# Exploring an antibody interface with a MoaD/ThiS family protein

The target is a MoaD/ThiS family protein from Clostridia, possibly one domain of it: MDIHVKLYGLLRRYGNENGGITLHMVSGITVQDVLNELKIPKGLYALTVVNGSVVKPETKLEEDKIEIIVYPPVNGG

The starting binder is an antibody Fv: VH: QVQLQQWGAGLLKPSETLSLTCGVYGESLGNYIWSWVRQPPGKRLEWIGEIYDKVYIAYHPSLKSRVTISLDMSKNQFSLNLTSVTAADTAVYFCARGSLTASGHLDPWGQGTLVTVSS VL: DIQMTQSPSFVSASVGDRVTITCRASQGIYNYLAWYQQKPGKAPKLVIYAADTLHSGVPSRFSGSGSGTEFTLTISSLQPEDFATYYCQHNYDLISFGQGTKLEIK

Folding the sequences together gives this model.
Amino acid sequence: MDIHVKLYGLLRRYGNENGGITLHMVSGITVQDVLNELKIPKGLYALTVVNGSVVKPETKLEEDKIEIIVYPPVNGG
Amino acid sequence: QVQLQQWGAGLLKPSETLSLTCGVYGESLGNYIWSWVRQPPGKRLEWIGEIYDKVYIAYHPSLKSRVTISLDMSKNQFSLNLTSVTAADTAVYFCARGSLTASGHLDPWGQGTLVTVSS
Amino acid sequence: DIQMTQSPSFVSASVGDRVTITCRASQGIYNYLAWYQQKPGKAPKLVIYAADTLHSGVPSRFSGSGSGTEFTLTISSLQPEDFATYYCQHNYDLISFGQGTKLEIK
């Protein structure tokens, strides 16, 4: 499956310089497996979005093309 | 079918607080980012900030110390407060719905509210 | 901070003309780009998102292309109602807009 990951703010240090990351992973993995592949620590993200829907990291990825957006925690807004 | 309607005071004196409200009709506030954008007369659009529920909020760095965006889930409304206004804050202010996609596009938009700060 | 530069700043064209507007980003933004149309006294309207995806209800004469740092909006056959200012918008980081391209009918 093809996974495009968009990272916000400080999370972009876990990505590449070209504005996003494309991963090719086996089917049946979770959002958490993707976050682990990128080496993103559990405490640095607050919101995960898959194909326009807010999901939990345990959510299984079942589509052929996946867009994941990862947002950092609230900055004391 | 979704419509955004905005209201609030349009004439302020320096140092007052700008306060605008956006009502959302035809859907609930859940599952979307809610944004404020302003446009000074004759100038480009300037994003102010955005909010998703109580878990994500972001503000333009130049406004961060003066701006607050809030949601009221019971009224299906969101608001903008900008403190300590000056003439530089004179603009048309828009609310908009933000997508939860990587493009982060804004659709629909409110009708706009001209806010004038007297000198 | 990502700078969005549009060119040209003004276009004067006739009905039926093909018009192309360019938006350049100061760094790569992948396809995190939208195009908006704004008429005087009105809120912007979404035309294109994700660089090349036509928004629902927008006429098929509008198209978008590009990725990375250079993007275009094309109107294949200009109509009288297309007179407006056009803005590009990135969402690679915090949202920002280009300075606009004013499209005037000759």

HC and LC denote the antibody's heavy and light chains, and numbering is sequential along each chain. All structures and outcomes here come from a structural model and have not been verified by experiment.

The site spans neighboring target strands. HC meets a mostly hydrophobic surface around target L47, V49, V54 and Y71, while LC faces the more polar H4, K6, Y8 and R12.

## 1. What do HC Y52→F, Y56→E, I57→L and L100→A do together?

HC Y52 rests against target L47 and V54. HC Y56 touches target Y71, HC I57 touches target V74, and HC L100 meets target V49 and G52.

Prediction: The mutant binds more weakly, and the model cannot place it reliably. Reduced hydrophobic contact may be responsible, but no single substitution can be blamed.

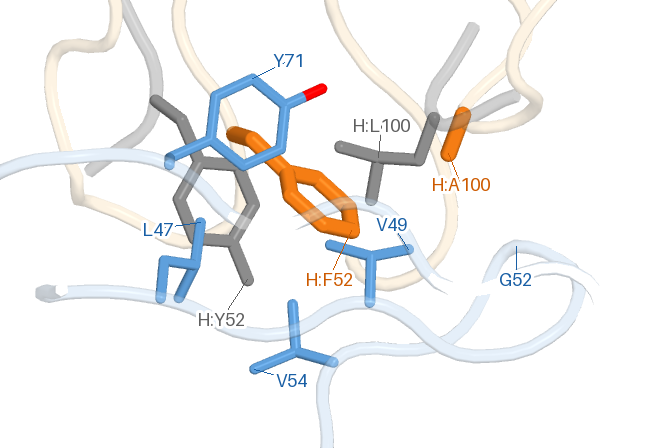
HC L100→A and Y52→F near target L47, V49, G52 and V54, with old side chains gray, new ones orange and target residues blue. Here and below, any dashes link polar atoms that lie close in one sampled model; the text counts only contacts that most of the models share.

## 2. What about HC Y52→N and L100→N with LC Y32→I and D93→R?

Both HC residues cover hydrophobic surface. LC Y32 touches target K6 and hydrogen-bonds to target H4 and the G19 backbone. LC D93 forms a salt bridge with target R12.

Prediction: The combination is deleterious, with no dependable binding geometry. Asparagine probably suits the hydrophobic surface poorly, and the new arginine could repel target R12.

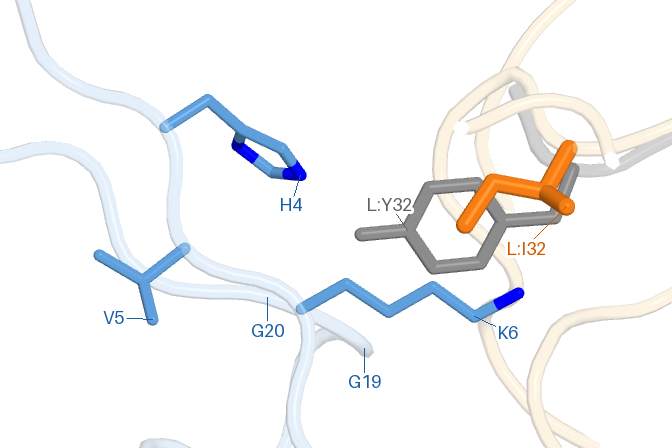
LC Y32→I, overlaid on the earlier design's pose, near target H4, K6 and G19.

## 3. How does HC Y52→A, I57→L and Y59→W with LC Y32→F fare?

HC Y52 and I57 make hydrophobic contacts, while HC Y59 only grazes target G77. LC Y32 hydrogen-bonds to the target on the polar side.

Prediction: Binding is weaker and the arrangement uncertain. Losing the HC Y52 ring or the LC Y32 hydroxyl could each contribute.

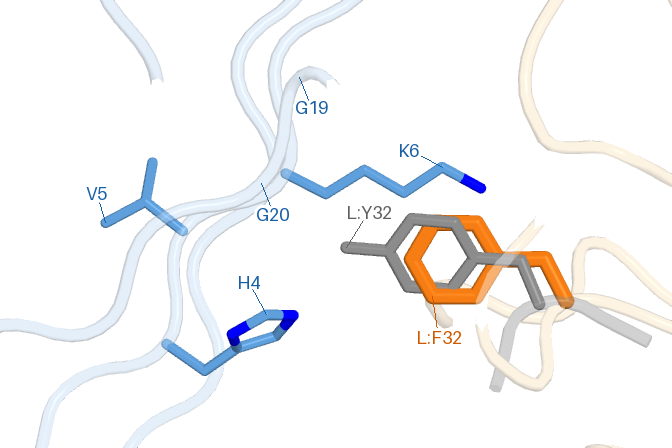
LC Y32→F near target H4, K6 and G19.

## 4. What does HC L100→Y do alone?

This leucine in CDR-H3, the third HC binding loop, sits against target V49 and G52.

Prediction: Tyrosine is deleterious. The model settles on no clear complex, so it is only an inference that the long, polar-tipped ring fits this spot poorly.

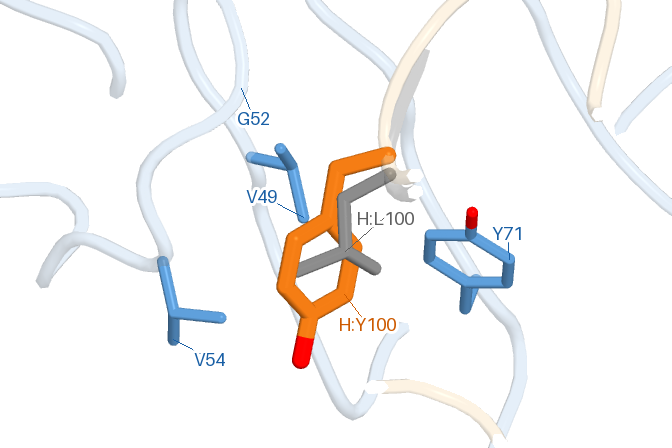
HC L100→Y near target V49, G52 and V54.

## 5. And HC L100→V?

Here the leucine touching target V49 and G52 gives way to a shorter hydrophobic residue.

Prediction: This mutant also binds more weakly, without a reliable placement. Since both larger and smaller residues lose, leucine's reach and shape probably matter. The starting antibody remains the best design so far.

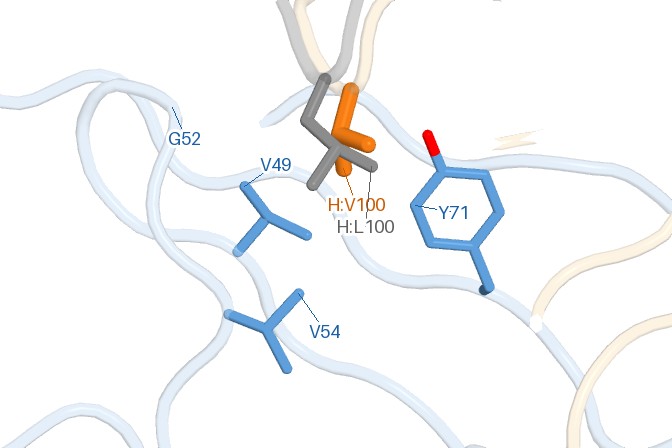
HC L100→V near target V49, G52 and V54.

## 6. What happens with HC Y56→R and LC Y30→R, Y32→K and N91→S?

The three tyrosines touch target Y71, H4 and K6 between them. LC N91 hydrogen-bonds to target Y8 and, through its backbone, to target K6.

Prediction: Binding is much weaker, and how the partners meet is unclear. Trading three rings for positive charges likely sacrifices contact surface and may repel target K6.

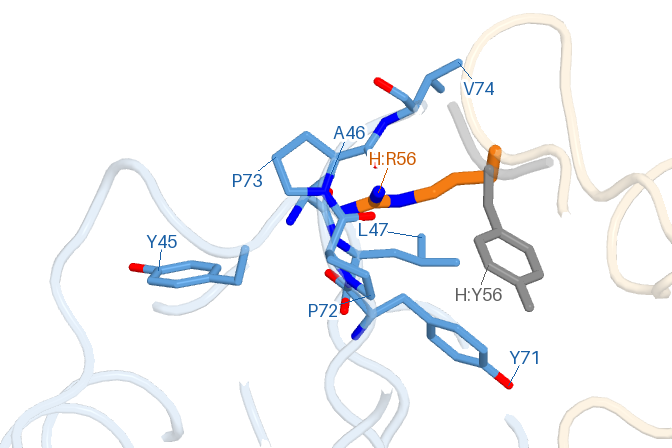
HC Y56→R, overlaid on the earlier design's pose, near target L47, Y71 and P72.

## 7. What is the effect of HC Y52→I?

This CDR-H2 tyrosine lies against target L47 and V54.

Prediction: The mutant binds more tightly and becomes the best design so far. HC I52 keeps target L47 and exchanges V54 for Y71, which HC I33 stops touching. HC N31 gains a hydrogen bond to the target V54 backbone. This patch may favor a sizable hydrophobic residue without a hydroxyl.

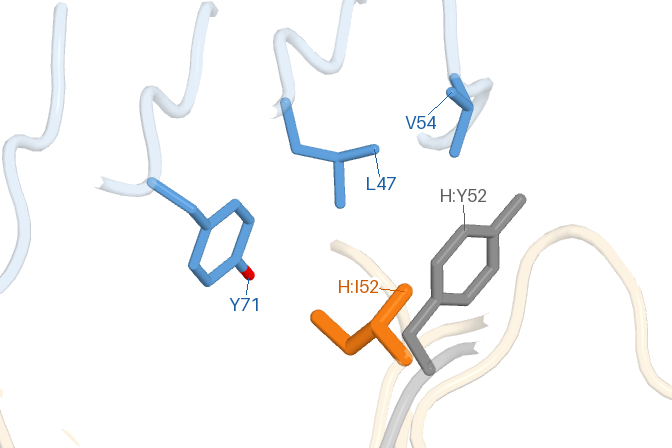
HC Y52→I near target L47, V54 and Y71.

## 8. With HC I52 in place, what do HC V55→I and L100→V with LC Y30→H and Y32→F do?

HC V55 touches target A46 and L47, and HC L100 now reaches target Y71 as well as V49 and G52. LC Y30 and Y32 both engage target H4.

Prediction: The set is strongly deleterious, leaving the binding mode unresolved. HC L100→V already lost alone, making it a plausible contributor.

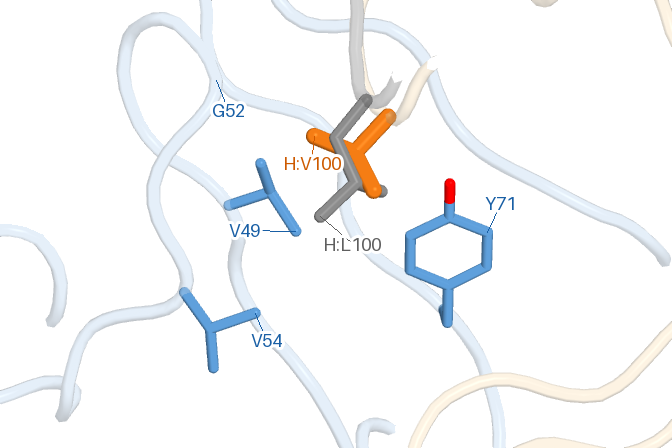
HC L100→V near target V49, G52 and Y71.

## 9. How about HC I57→L with LC Y32→F, Y92→R and D93→S?

HC I57 brushes target V74 and G76. LC Y92 touches target R12, N18 and G19 and hydrogen-bonds to the E17 backbone. LC Y32 bonds to target H4, and LC D93 pairs with target R12.

Prediction: The mutant binds far more weakly, with no trustworthy structure. Removing the salt bridge while adding positive charge beside target R12 may be costly.

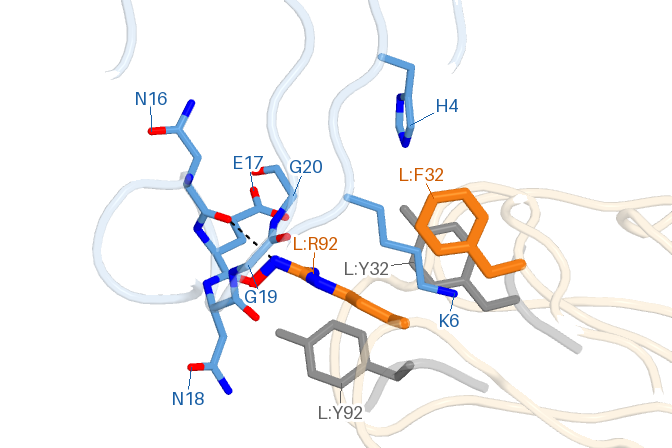
LC Y92→R and Y32→F near target H4, K6, E17 and N18.

## 10. What follows from HC Y56→I and L100→A with LC Y32→P and Y92→L?

HC Y56 meets target Y71 and P72, and HC L100 covers target V49, G52 and Y71. The LC tyrosines contact target H4, K6, R12 and the E17–G19 stretch.

Prediction: Binding weakens sharply, and the model finds no convincing fit. All four side chains shrink, which probably removes too much contact.

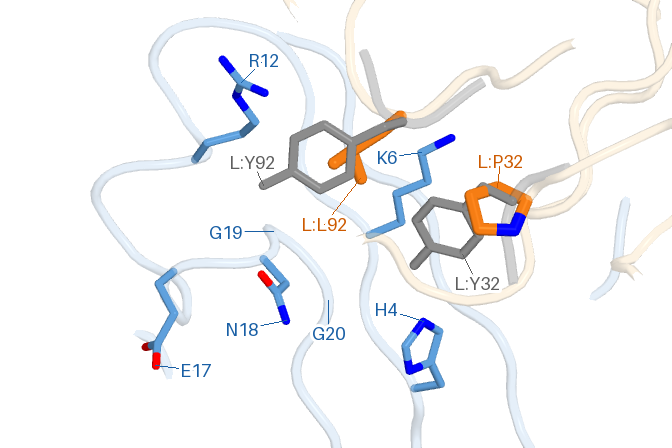
LC Y92→L and Y32→P, overlaid on the earlier design's pose, near target H4, K6, R12 and N18.

## 11. What do HC I52→F, A58→S and G98→K with LC Y92→K do?

HC I52 touches target L47 and Y71, while HC A58 and G98 have no consistent target contact. LC Y92 lies along target R12 and E17–G19.

Prediction: The mutant binds much more tightly, and all four substitutions carry forward as the best design so far.

HC F52 contacts target L47 and V54, and HC I33 regains target Y71. HC K98 hydrogen-bonds to target Y8. In the target's C-terminal tail, HC S58 bonds to the N75 backbone, while HC I57 touches V74 and makes a backbone-to-backbone bond with P73. LC K92 retains the bond to the target E17 backbone, though its charge sits near target R12.

The new bonds plausibly outweigh that repulsion and two lost contacts, HC N31 with target V54 and HC V55 with target L47. No substitution earns the credit alone, and HC F52 also appeared in the unfavorable mutant 1.

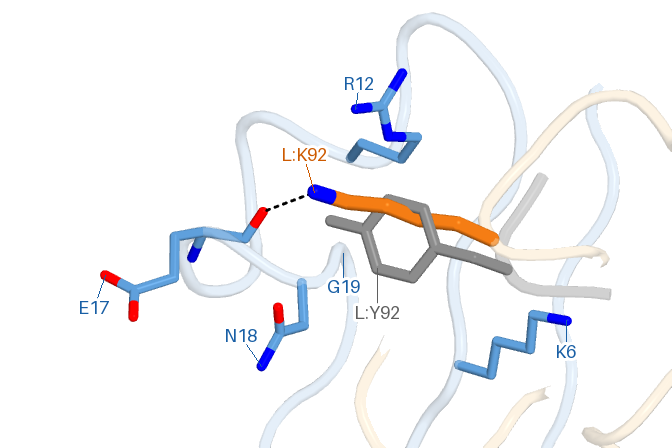
LC Y92→K near target R12, E17, N18 and G19.

## 12. What does LC Y30→F do?

This CDR-L1 tyrosine touches target H4 and N18.

Prediction: The substitution is neutral and is not kept. Phenylalanine holds on to target H4 but loses N18, suggesting that the hydroxyl adds little.

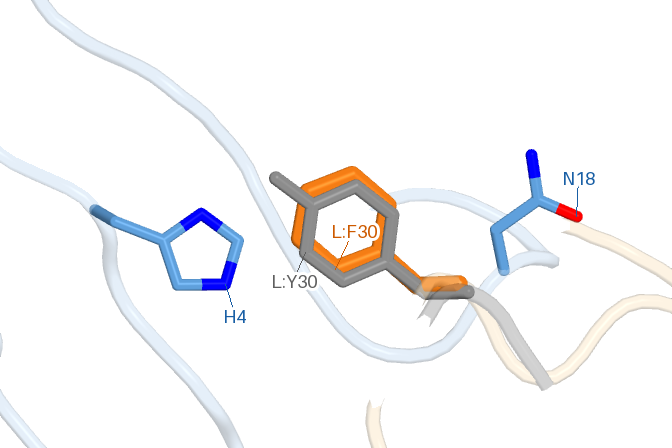
LC Y30→F near target H4 and N18.

## 13. How does HC Y59→S with LC G28→Q, Y30→F and D93→V fare?

HC Y59 shares a backbone hydrogen bond with target N75. LC G28 skims target N18, and LC Y30 touches target H4 and N18. LC D93 pairs with target R12 and now also bonds to target N75 and the G9 backbone.

Prediction: The combination is strongly deleterious. HC S59 and LC Q28 make no lasting contact, while LC F30 meets target H4 and G20. LC V93 still touches target R12 but loses the polar bonds, and HC I57 and S58 lose theirs to the tail. Since LC Y30→F was neutral alone, the other substitutions are likelier causes.

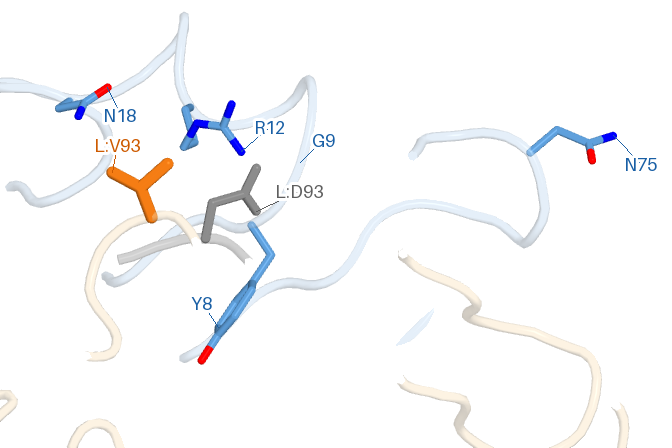
LC D93→V near target G9, R12 and N75.

## 14. What is the effect of LC L94→F?

This CDR-L3 leucine rests against G76 in the target's tail.

Prediction: The mutant binds much more weakly. LC F94 has no stable target contact, and hydrogen bonds from HC I57, S58 and Y59 to target P73 and N75 disappear. The larger ring may displace the tail from CDR-H2.

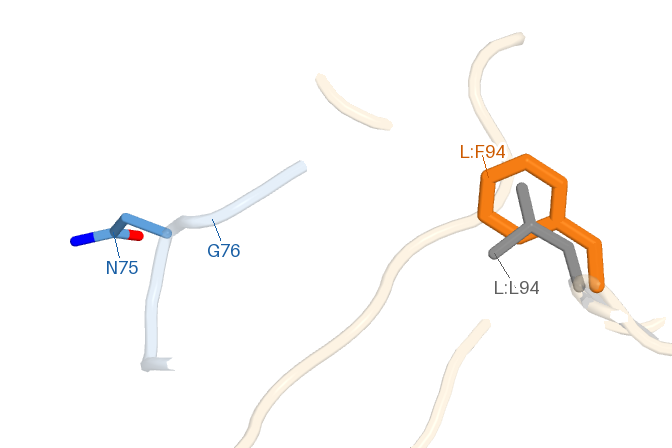
LC L94→F near target N75 and G76.

## 15. What about HC T101→I with LC I29→V, N91→S and D93→L?

HC T101 lightly contacts target E67 and I69, as LC I29 does target N18. LC N91 bonds to target K6 and Y8, and LC D93 links target G9, R12 and N75.

Prediction: Binding is far weaker. HC I101 remains peripheral, and LC V29 loses contact. LC S91 adds a bond to target K6 but gives up Y8, while LC L93 merely touches target R12. LC Y30 and K92 gain bonds to the target G20 and N18 backbones, but these apparently cannot offset the lost salt bridge and the broken tail bonds of HC I57 and S58.

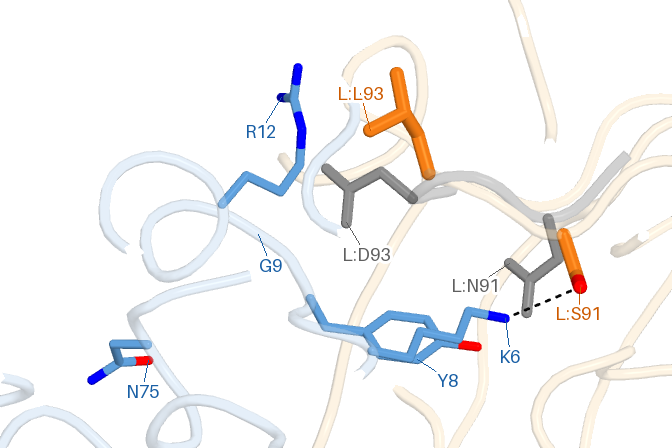
LC D93→L and N91→S near target K6, Y8, R12 and N75.

## 16. What does HC Y56→W do?

This CDR-H2 tyrosine lies against target Y71.

Prediction: Tryptophan is strongly deleterious. It reaches target Y8 and P72 as well as Y71, and HC V55 gains target A46. However, HC I57 loses its bond to target P73, and HC S58 lets go of target N75. The extra bulk may cost more at the tail than it gains locally.

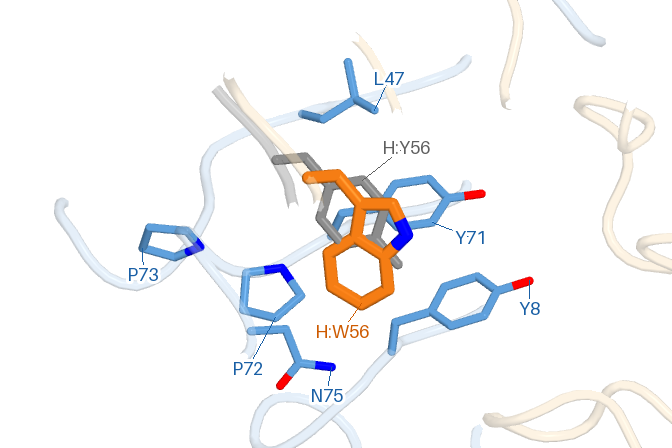
HC Y56→W near target Y8, Y71, P72 and P73.

## What this target wants from a binder

Mutant 11 is the best overall, differing from the start by HC Y52→F, A58→S and G98→K and LC Y92→K. It is predicted to bind much more tightly than the starting antibody, with moderate confidence in the modelled interface.

Its sequence is: VH: QVQLQQWGAGLLKPSETLSLTCGVYGESLGNYIWSWVRQPPGKRLEWIGEIFDKVYISYHPSLKSRVTISLDMSKNQFSLNLTSVTAADTAVYFCARKSLTASGHLDPWGQGTLVTVSS VL: DIQMTQSPSFVSASVGDRVTITCRASQGIYNYLAWYQQKPGKAPKLVIYAADTLHSGVPSRFSGSGSGTEFTLTISSLQPEDFATYYCQHNKDLISFGQGTKLEIK

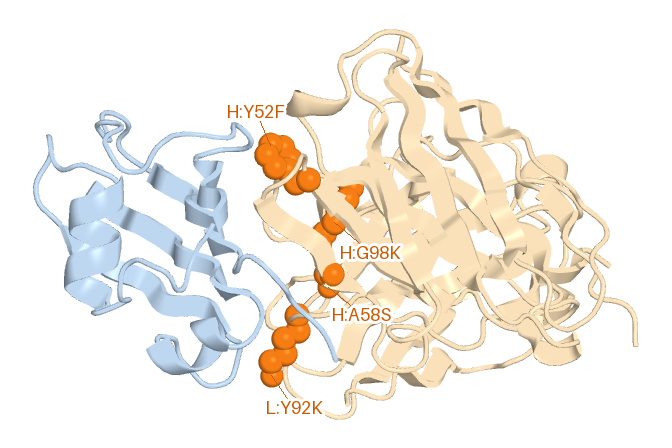
The final complex, with the target pale blue, the binder pale orange and side chains that differ from the start as orange spheres.

On the hydrophobic side, the predictions favor phenylalanine or isoleucine at HC 52 against target L47, tyrosine at HC 56 against target Y71, and leucine at HC 100 against target V49 and G52.

On the polar side, they favor retaining LC Y32 for target H4, LC N91 for target K6 and Y8, and the negative charge of LC D93 for target R12, although these positions changed only in combinations. HC K98 adds a bond to target Y8, and the HC A102 backbone holds target K6 and E67. Either tyrosine or phenylalanine serves at LC 30.

The predictions also favor holding the target's P73–G77 tail through the HC 57–59 backbone, a small hydrogen-bonding serine at HC 58, and leucine at LC 94. They argue against resizing HC L100, removing the LC D93 charge, or adding bulk at HC 56 or LC 94 that disturbs the tail's hydrogen bonds.